# A minibinder against GrpE

The target is protein GrpE from Propionibacteriales.

Target sequence: MTAPDDRPQDDSVETPAGEHSAAPRPGGPAGQGRPAGSFGDVAGETGEDTEVEAGDASTGPEADGEPFDPAAQAASDELAVARAEAAERLLDLQRLQAEFLNYKRRVERDRELVQQNATFTVLTGLLPVLDDIDRAREHGEVEGGFKAVADALDRTVAQLGLTKYAATGDAFDPTLHEALMHGLSPEVTTTTVDVVAQAGYRIGERVVRAAKVTVLDPEG

Starting binder sequence: SSSSSSSSSEEEEERKKFAIRFIDRLAEIKKLIKKPLPEVDDEEQRKKFRELLRTLDELMDEIVKDNPRFKKFIKIAEKIIKEVDD

Predicted complex (target, then binder):
């Protein structure tokens, strides 16, 4: 539970989310940016901008005839302190934004996982029903109204992502098939599915149940 | 040949047990669908679950309707229960 969950998110939370340098998209890649969305304007983008600083700091010389003014210096010092505090508050807000976006992303992933697990549980519970219907079809006992509803069930579970697999002639794959018996055949070049005793099912790439098959091995 | 009649009786009893278990399994699956349904936020997913519930109900109805042995068993049980209540 703990270890796998900690890794899939890429831990991009640690990427310099606090720096706000990338306008990240919160929905996809992990953890970048808790933009702004809600907080972007706070910083005071310093819409006041920096021009004031540039004017004063660069010229060192009082060549313009302005004497050293203790009151102007004190005001400049107070401005510098205020700007440092504002910068610190901006970093705090950026950190909070990153934390909120990480929390929001985690909540969204947890919600999606709950939906996927519910679908998996429901479809897994349906497999014996689908097997019984398949057996009835093999005996020619699926007709009329029952056939129409059985076909609708097949379509409904397919819309939920259930894929039935394994057919005669498929290449044997131990991740998808369970071999019950091995025969020999000169007609195959690799181990090949011969008889499907029980269909396999998967949801997307997730195997719900391996198919139970007999296989033919190359004769030599 | 004719001995198939006793074999048929055992086979019919087995089919009744199967039909009852099949109905019970469908009812269990309906619970599995209904339990998470209020928590599913995706309306498209919720619609698909409701469609699955409707399909399972129709399947149960067709099993009862198209299986005269099951209908006969139900009738007998209902008659016995009614006599006990009297």
């Amino acid at each position: 539970m703990t270890a796998p969950d900690d890794r899939p998110q890429d831990d991009s939370v640690e990427t310099p989310a606090g720096e706000h340098s990338a306008a990240p998209r919160p929905g996809g890649p992990a953890g970048q940016g808790r933009p702004a969305g809600s907080f972007g304007d706070v910083a005071g983008e310093t819409g006041e901008d920096t021009e004031v600083e540039a004017g004063d700091a660069s010229t060192g010389p009082e060549a313009d005839g302005e004497p050293f003014d203790p009151a102007a210096q004190a005001a400049s010092d107070e401005l510098a302190v205020a700007r440092a505090e504002a910068a610190e508050r901006l970093l705090d807000l950026q950190r909070l934004q990153a934390e909120f976006l990480n929390y929001k992303r985690r909540v969204e992933r947890d919600r999606e996982l709950v939906q996927q697990n519910a679908t998996f549980t429901v479809l897994t519970g349906l497999l014996p029903v689908l097997d019984d219907i398949d057996r009835a079809r093999e005996h020619g006992e699926v007709e009329g109204g029952f056939k129409a509803v059985a076909d609708a069930l097949d379509r409904t579970v397919a819309q939920l992502g259930l894929t039935k697999y394994a057919a005669t002639g498929d290449a044997f794959d131990p991740t998808l098939h369970e071999a019950l018996m091995h025969g020999l055949s000169p007609e195959v070049t690799t181990t090949t599915v011969d008889v499907v005793a029980q269909a396999g099912y998967r949801i997307g790439e997730r195997v719900v149940r391996a198919a139970k098959v007999t296989v033919l091995d190359p004769e030599g | 040949s004719s001995s198939s009649s006793s074999s048929s009786s055992e086979e019919e009893e087995e089919r009744k047990k199967f039909a009852i278990r099949f109905i019970d399994r469908l009812a269990e699956i309906k619970k599995l669908i209904k339990k998470p349904l209020p928590e599913v936020d995706d309306e498209e997913q919720r619609k698909k679950f409701r469609e699955l519930l409707r399909t399972l109900d129709e399947l149960m109805d067709e099993i009862v309707k198209d299986n005269p042995r099951f209908k006969k068993f139900i009738k007998i049980a209902e008659k016995i229960i009614k006599e006990v209540d009297d």

All structures and binding outcomes here are computed predictions, and none is confirmed by measurement.

## Helix 2 and the edge of the interface

In round 1, the binder is altered by p.Leu52Ser, and its predicted grip on the target loosens. Leu52, in helix 2, rests against the target's Leu126 and Thr156, whereas the serine variant has no reliable docked structure. A small polar side chain probably leaves this largely hydrophobic pocket unfilled. The starting design remains the parent sequence, the best so far, on which the next round builds.

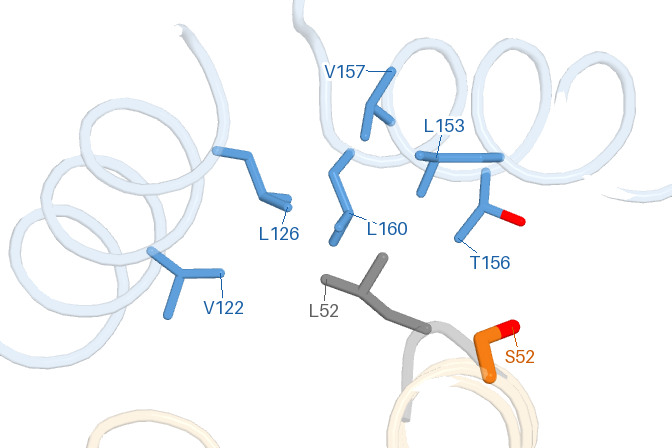
The p.Leu52Ser variant is laid onto the earlier design's pose near target Leu126 and Thr156, with the old side chain gray, the new one orange and target residues blue. In every panel, a dashed line is a polar contact in that particular model; some don't hold up in repeat predictions, and the text doesn't count them.

For the p.Arg15Ala and p.Glu51Gln variant of round 2, predicted affinity relative to the parent sequence stays level. Arg15, in helix 1, only grazes target Glu141, and alanine makes no lasting contact. In helix 2, Gln51 brushes target Thr156 and Gln159 as lightly as glutamate does. Such marginal contacts seem to contribute little, and neither change is kept.

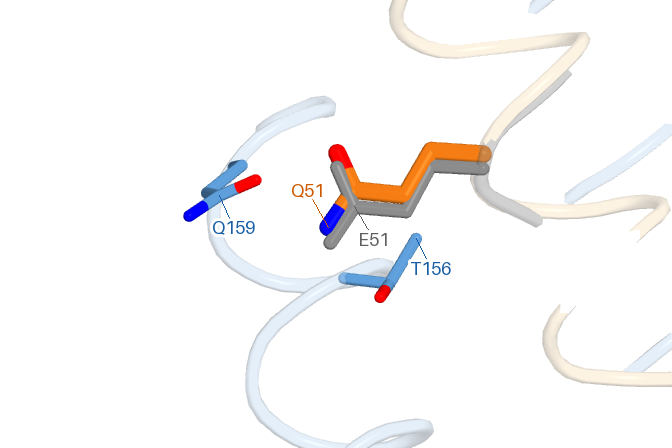
The p.Glu51Gln change is shown with target Thr156 and Gln159.

For predicted binding to the target, p.Gln45Leu in round 3 is highly beneficial. Gln45, early in helix 2, hydrogen-bonds to target Thr119; leucine instead lies against target Gln115. The binder's Ile29 and Phe49 also gain contact with target Val122, although its Thr55 loses target Ala152 and its Arg25 comes near the like charge of target Arg135. Leucine can cover the nonpolar stem of a glutamine and may seat the neighbouring hydrophobic residues better, apparently outweighing the lost hydrogen bond. This variant becomes the parent sequence.

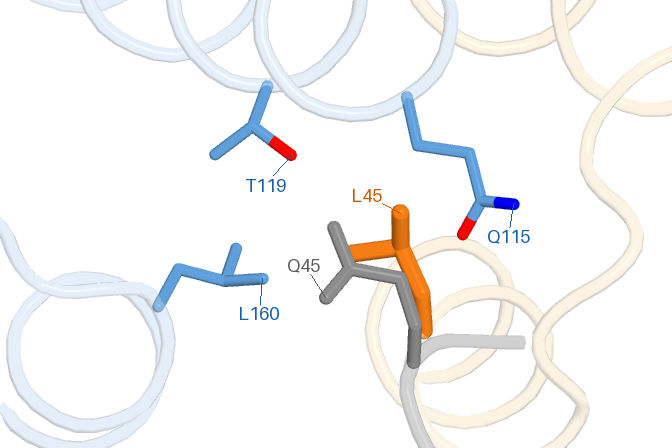
The p.Gln45Leu change is shown with target Gln115, Thr119 and Leu160.

## The two helices and their connecting loop

Under p.Ile29Met and p.Glu62Asp in round 4, predicted binding is severely impaired. In helix 1, Met29 keeps isoleucine's contacts with target Val122, Gly125 and Leu126, and the binder's Leu32 gains target Thr121. In helix 2, Glu62 lies against target Gly145 and Phe146; the shorter aspartate loses Gly145 but hydrogen-bonds to the Phe146 backbone. These modest shifts do not explain so large a loss, and neither change can be blamed alone. Both are discarded.

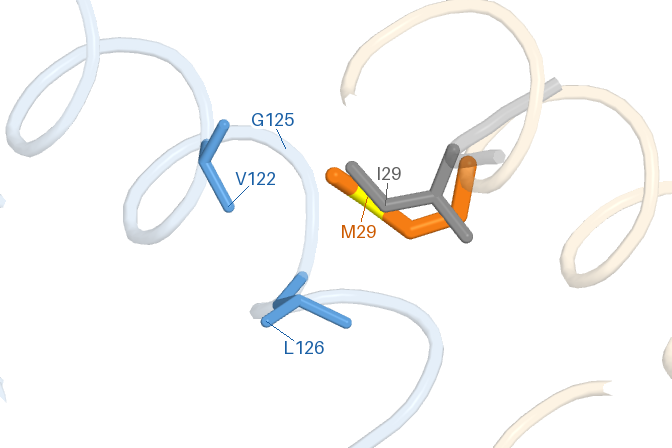
The p.Ile29Met change is shown with target Val122, Gly125 and Leu126.

In round 5, the binder is altered by p.Asp41Arg, and its modelled grip stays about as it was. Asp41, in the connecting loop, forms a salt bridge with target Arg111. Arginine gives this up, and its backbone hydrogen-bonds to target Gln115. Either the salt bridge is worth little or the new bond compensates. The parent sequence keeps aspartate.

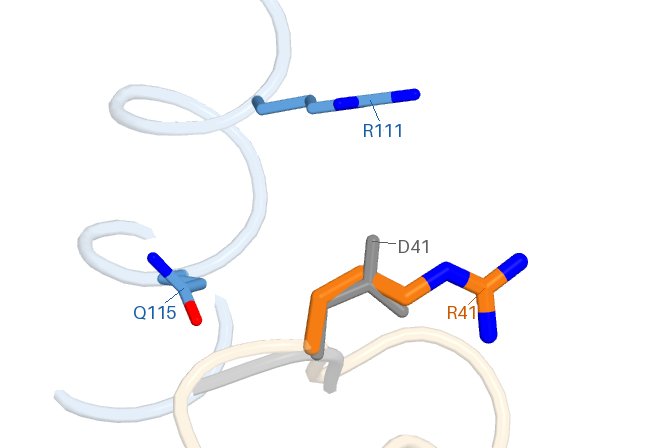
The p.Asp41Arg change is shown with target Arg111 and Gln115.

For the p.Phe18Asp and p.Phe49Leu variant of round 6, predicted affinity falls sharply. In the parent sequence, Phe18 of helix 1 lies against target Asp132, and Phe49 of helix 2 covers target Ala118, Thr119 and Val122. The variant cannot be placed on the target with confidence. Asp18 could repel Asp132, and leucine may be too small to replace the ring at position 49, but the two effects cannot be separated. Both phenylalanines stay.

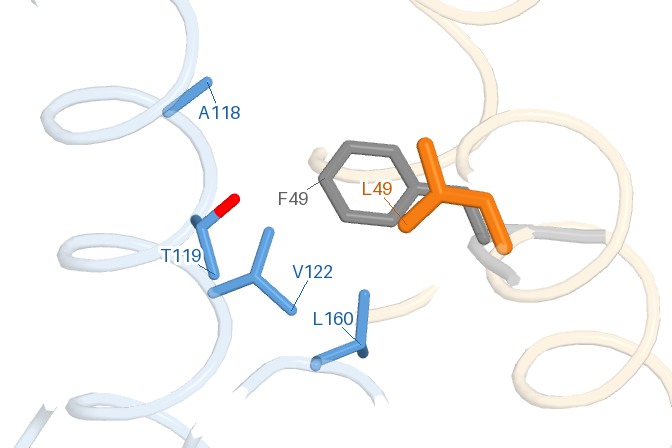
The p.Phe49Leu change is shown with target Ala118, Thr119, Val122 and Leu160.

For predicted binding, the combination of p.Val40Lys and p.Leu52Trp in round 7 is highly detrimental. The loop's Val40 touches target Gln115, and Leu52 sits among target Leu126, Thr156 and Leu160; the variant yields no dependable complex. Tryptophan may overfill the pocket that serine seems to underfill, although a lysine near target Arg111 could also be responsible. Neither change is kept.

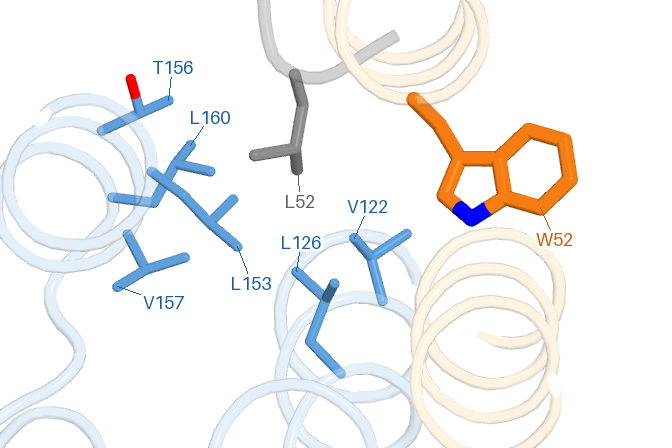
The p.Leu52Trp variant is laid onto the earlier design's pose, with target residues including Leu126, Thr156 and Leu160.

Under p.Ile33Leu in round 8, predicted binding is greatly impaired. Both side chains contact target Val122 from helix 1, but with leucine the binder's Ile29 loses Val122 and its Glu51 loses a hydrogen bond to target Thr156. The two isomers differ only in branching, so isoleucine's shape may help set how the helices lie on the target, though the lost contacts hardly account for the size of the drop. Ile33 stays.

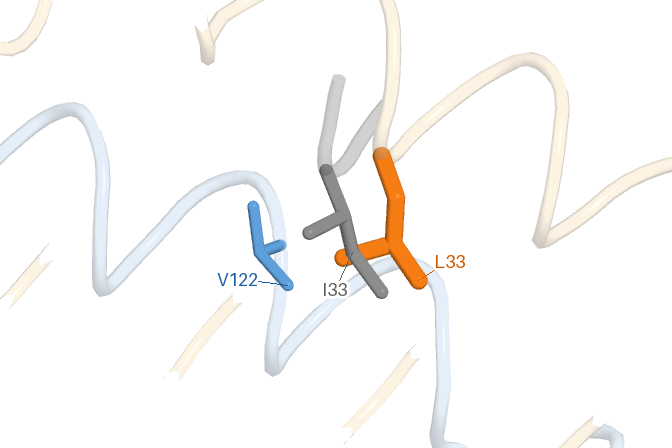
The p.Ile33Leu change is shown with target Val122.

In round 9, the binder is altered by p.Phe49Asn and p.Leu52Tyr, and its predicted grip loosens greatly. The parent sequence covers target Ala118, Thr119 and Val122 with Phe49, and target Leu126, Thr156 and Leu160 with Leu52. The variant's placement is uncertain. Asparagine offers less nonpolar surface, while tyrosine brings bulk and a hydroxyl to a site that accommodates leucine. Either could disrupt the fit, and both are discarded.

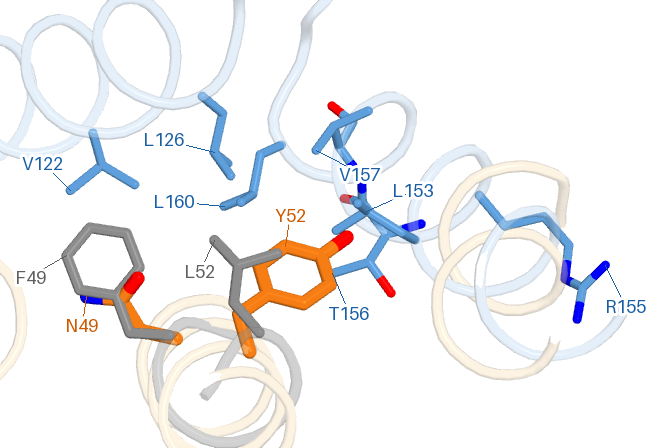
The variant with p.Leu52Tyr and p.Phe49Asn is laid onto the earlier design's pose, with target residues including Val122, Leu126, Thr156 and Leu160.

## The middle of helix 2

For the p.Glu51Lys and p.Thr55Leu variant of round 10, predicted affinity rises. Lys51 still touches target Thr156 but lacks glutamate's hydrogen bond to it. Thr55 contacts only target Leu153, whereas leucine also reaches Val149 and Ala152. The binder's Leu32 gains target Thr121 as well. Fuller coverage of a nonpolar patch is a plausible explanation, though neither change is tested alone. Both enter the parent sequence.

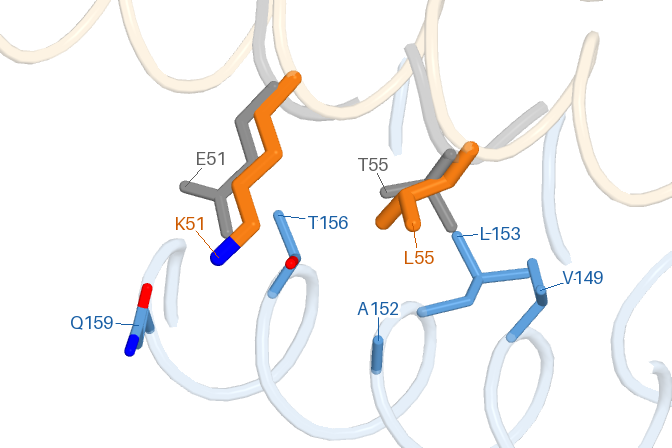
The p.Thr55Leu and p.Glu51Lys changes are shown with target Val149, Ala152, Leu153, Thr156 and Gln159.

## Helix 1 and the outer positions

For predicted binding, p.Arg15Lys in round 11 is neutral. Lysine keeps the positive charge and, like arginine, only skims target Glu141. Together with the alanine in round 2, this suggests that the target asks little of position 15. The parent sequence is unchanged.

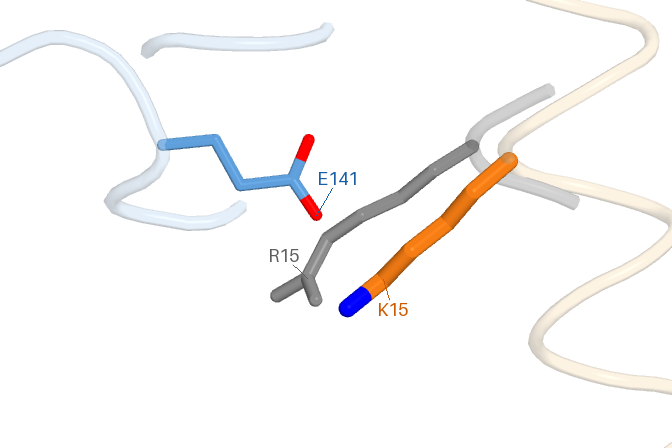
The p.Arg15Lys change is shown with target Glu141.

Under p.Ser7Leu and p.Glu58Ala in round 12, predicted binding is preserved. Position 7, early in helix 1, has no stable target contact with either side chain. In helix 2, Ala58 touches target Val149 as glutamate does, so that contact probably needs only the carbons nearest the backbone. Neither change is carried forward.

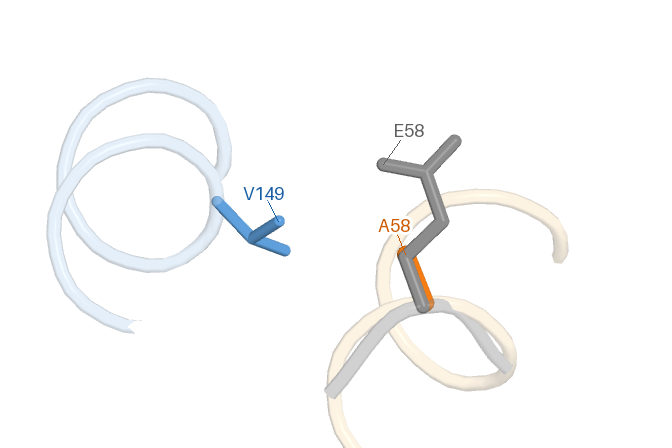
The p.Glu58Ala change is shown with target Val149.

In round 13, the binder is altered by p.Pro36Asn, and its expected grip is kept much as it was. Pro36, at the end of helix 1, meets target Ala118; asparagine keeps that contact and adds Val122. A polar amide may gain little from touching valine, and proline's rigidity seems dispensable here. The parent sequence retains proline.

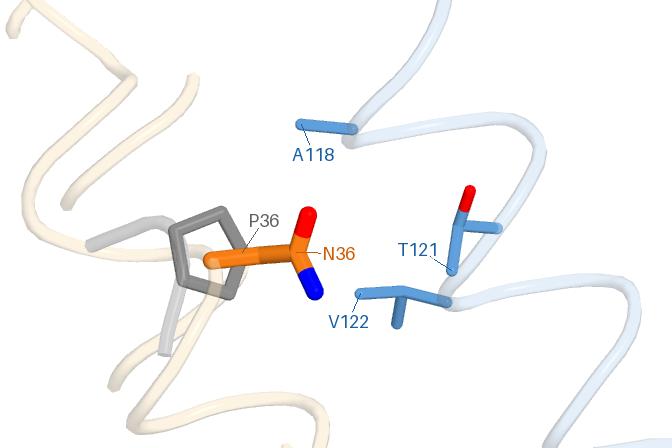
The p.Pro36Asn change is shown with target Ala118, Thr121 and Val122.

For the p.Arg25Lys and p.Asn67Phe variant of round 14, predicted affinity stays level. In helix 1, Lys25 keeps arginine's packing against target Pro128 and Asp132 and its salt bridge to Asp132, without the close approach to target Arg135. Position 67, in a loop, has no persistent target contact before or after. Neither change is adopted.

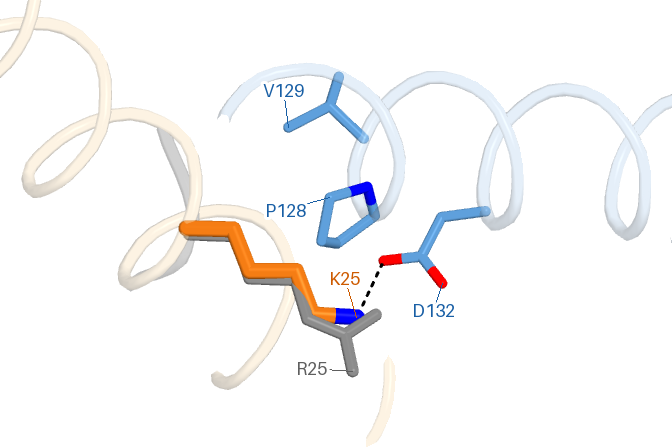
The p.Arg25Lys change is shown with target Pro128, Val129 and Asp132.

For predicted binding, p.Arg25Lys alone in round 15 is neutral. Lysine again takes over the contacts with target Pro128 and Asp132, including the salt bridge. Either long, positive side chain appears to serve, and arginine's proximity to target Arg135 seems to cost little. Arg25 stays.

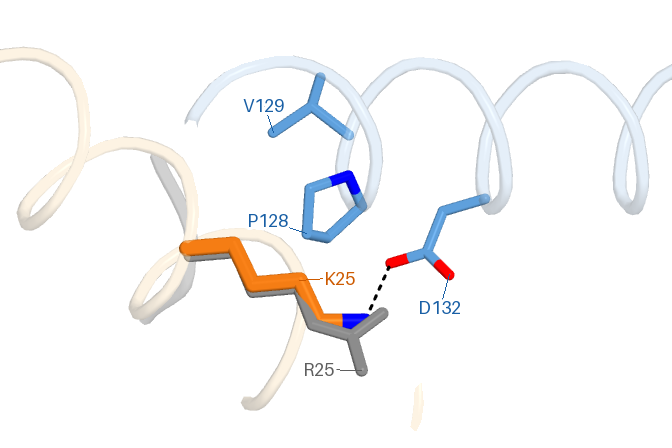
The p.Arg25Lys change is shown on its own with target Pro128, Val129 and Asp132.

Under p.Arg21Glu in round 16, predicted binding is preserved. Neither side chain at this helix 1 position stays in contact with the target, which probably explains why reversing the charge matters so little. The parent sequence is unchanged.

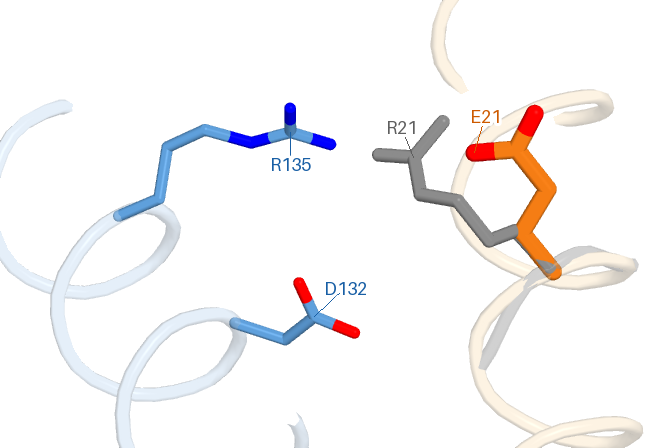
The p.Arg21Glu change is shown with target Asp132 and Arg135.

## The start of helix 2

In round 17, the binder is altered by p.Lys48Met, and its predicted grip stays about the same. Lys48 lies along target Gln159 and Leu160; methionine keeps both and adds Thr156. The packing probably relies on the long nonpolar stretch that the two side chains share, with little role for the charge. Lysine is retained.

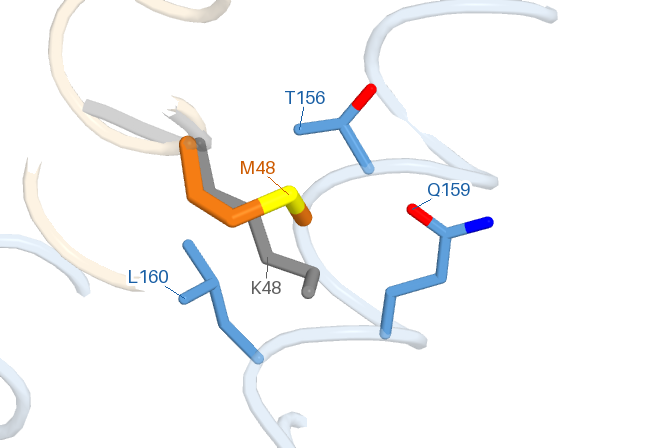
The p.Lys48Met change is shown with target Thr156, Gln159 and Leu160.

For the p.Glu44Gly and p.Lys48Met variant of round 18, predicted affinity stays level. Met48 again touches target Thr156, Gln159 and Leu160, while position 44 makes no lasting target contact as glutamate or glycine. Glycine tends to destabilize helices, but no penalty is apparent this near the start of one. Neither change is kept.

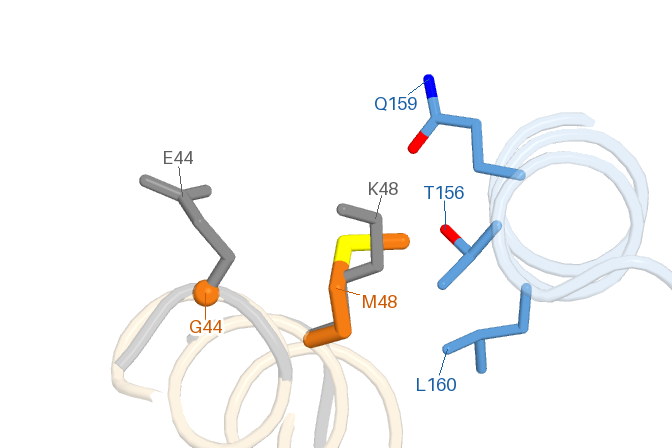
The p.Lys48Met and p.Glu44Gly variant is shown with target Thr156, Gln159 and Leu160.

## The whole interface

The best design is the parent sequence from round 10, carrying p.Gln45Leu, p.Glu51Lys and p.Thr55Leu. It is predicted to bind far better than the starting design, and its interface is modelled with confidence.

Final binder sequence: SSSSSSSSSEEEEERKKFAIRFIDRLAEIKKLIKKPLPEVDDEELRKKFRKLLRLLDELMDEIVKDNPRFKKFIKIAEKIIKEVDD

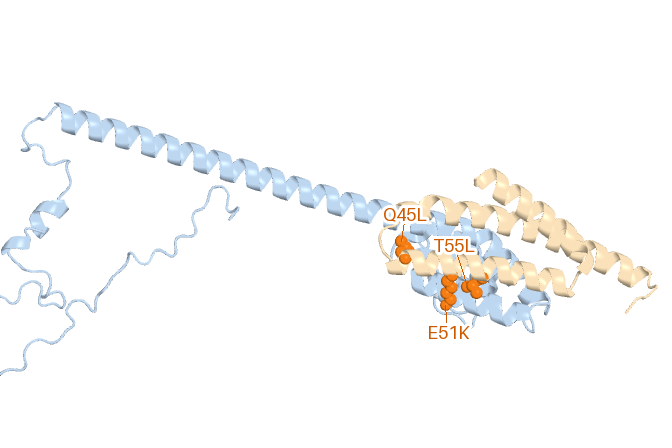
The whole final complex is shown with the target pale blue, the binder pale orange and the side chains that differ from the start as orange spheres.

The predictions favor well-fitted hydrophobic side chains against GrpE's helices. The clearest cases are the binder's Leu45 against target Gln115, Leu52 among target Leu126, Thr156 and Leu160, and Ile33 against target Val122. Leu55 over target Val149, Ala152 and Leu153 is favored together with Lys51. The binder's Phe18, Ile29, Val40, Phe49 and Glu62 are prudent to keep, though the evidence for each comes only from paired changes. Its Phe22, Leu26 and Leu59 also cover nonpolar target residues, including Val129 and Phe146, but are untested.

Around this core the predictions allow more freedom. Binder position 25 takes arginine or lysine opposite target Asp132, position 48 takes lysine or methionine, and positions 15, 21, 36, 41 and 58 tolerate the substitutions tried without gaining from them.

The predictions argue against a small polar residue at binder position 52 and, less directly, against a bulky aromatic there or a smaller side chain at position 49. They also caution against treating leucine and isoleucine as interchangeable at position 33, or protecting a hydrogen bond at position 45 at the expense of nonpolar fit.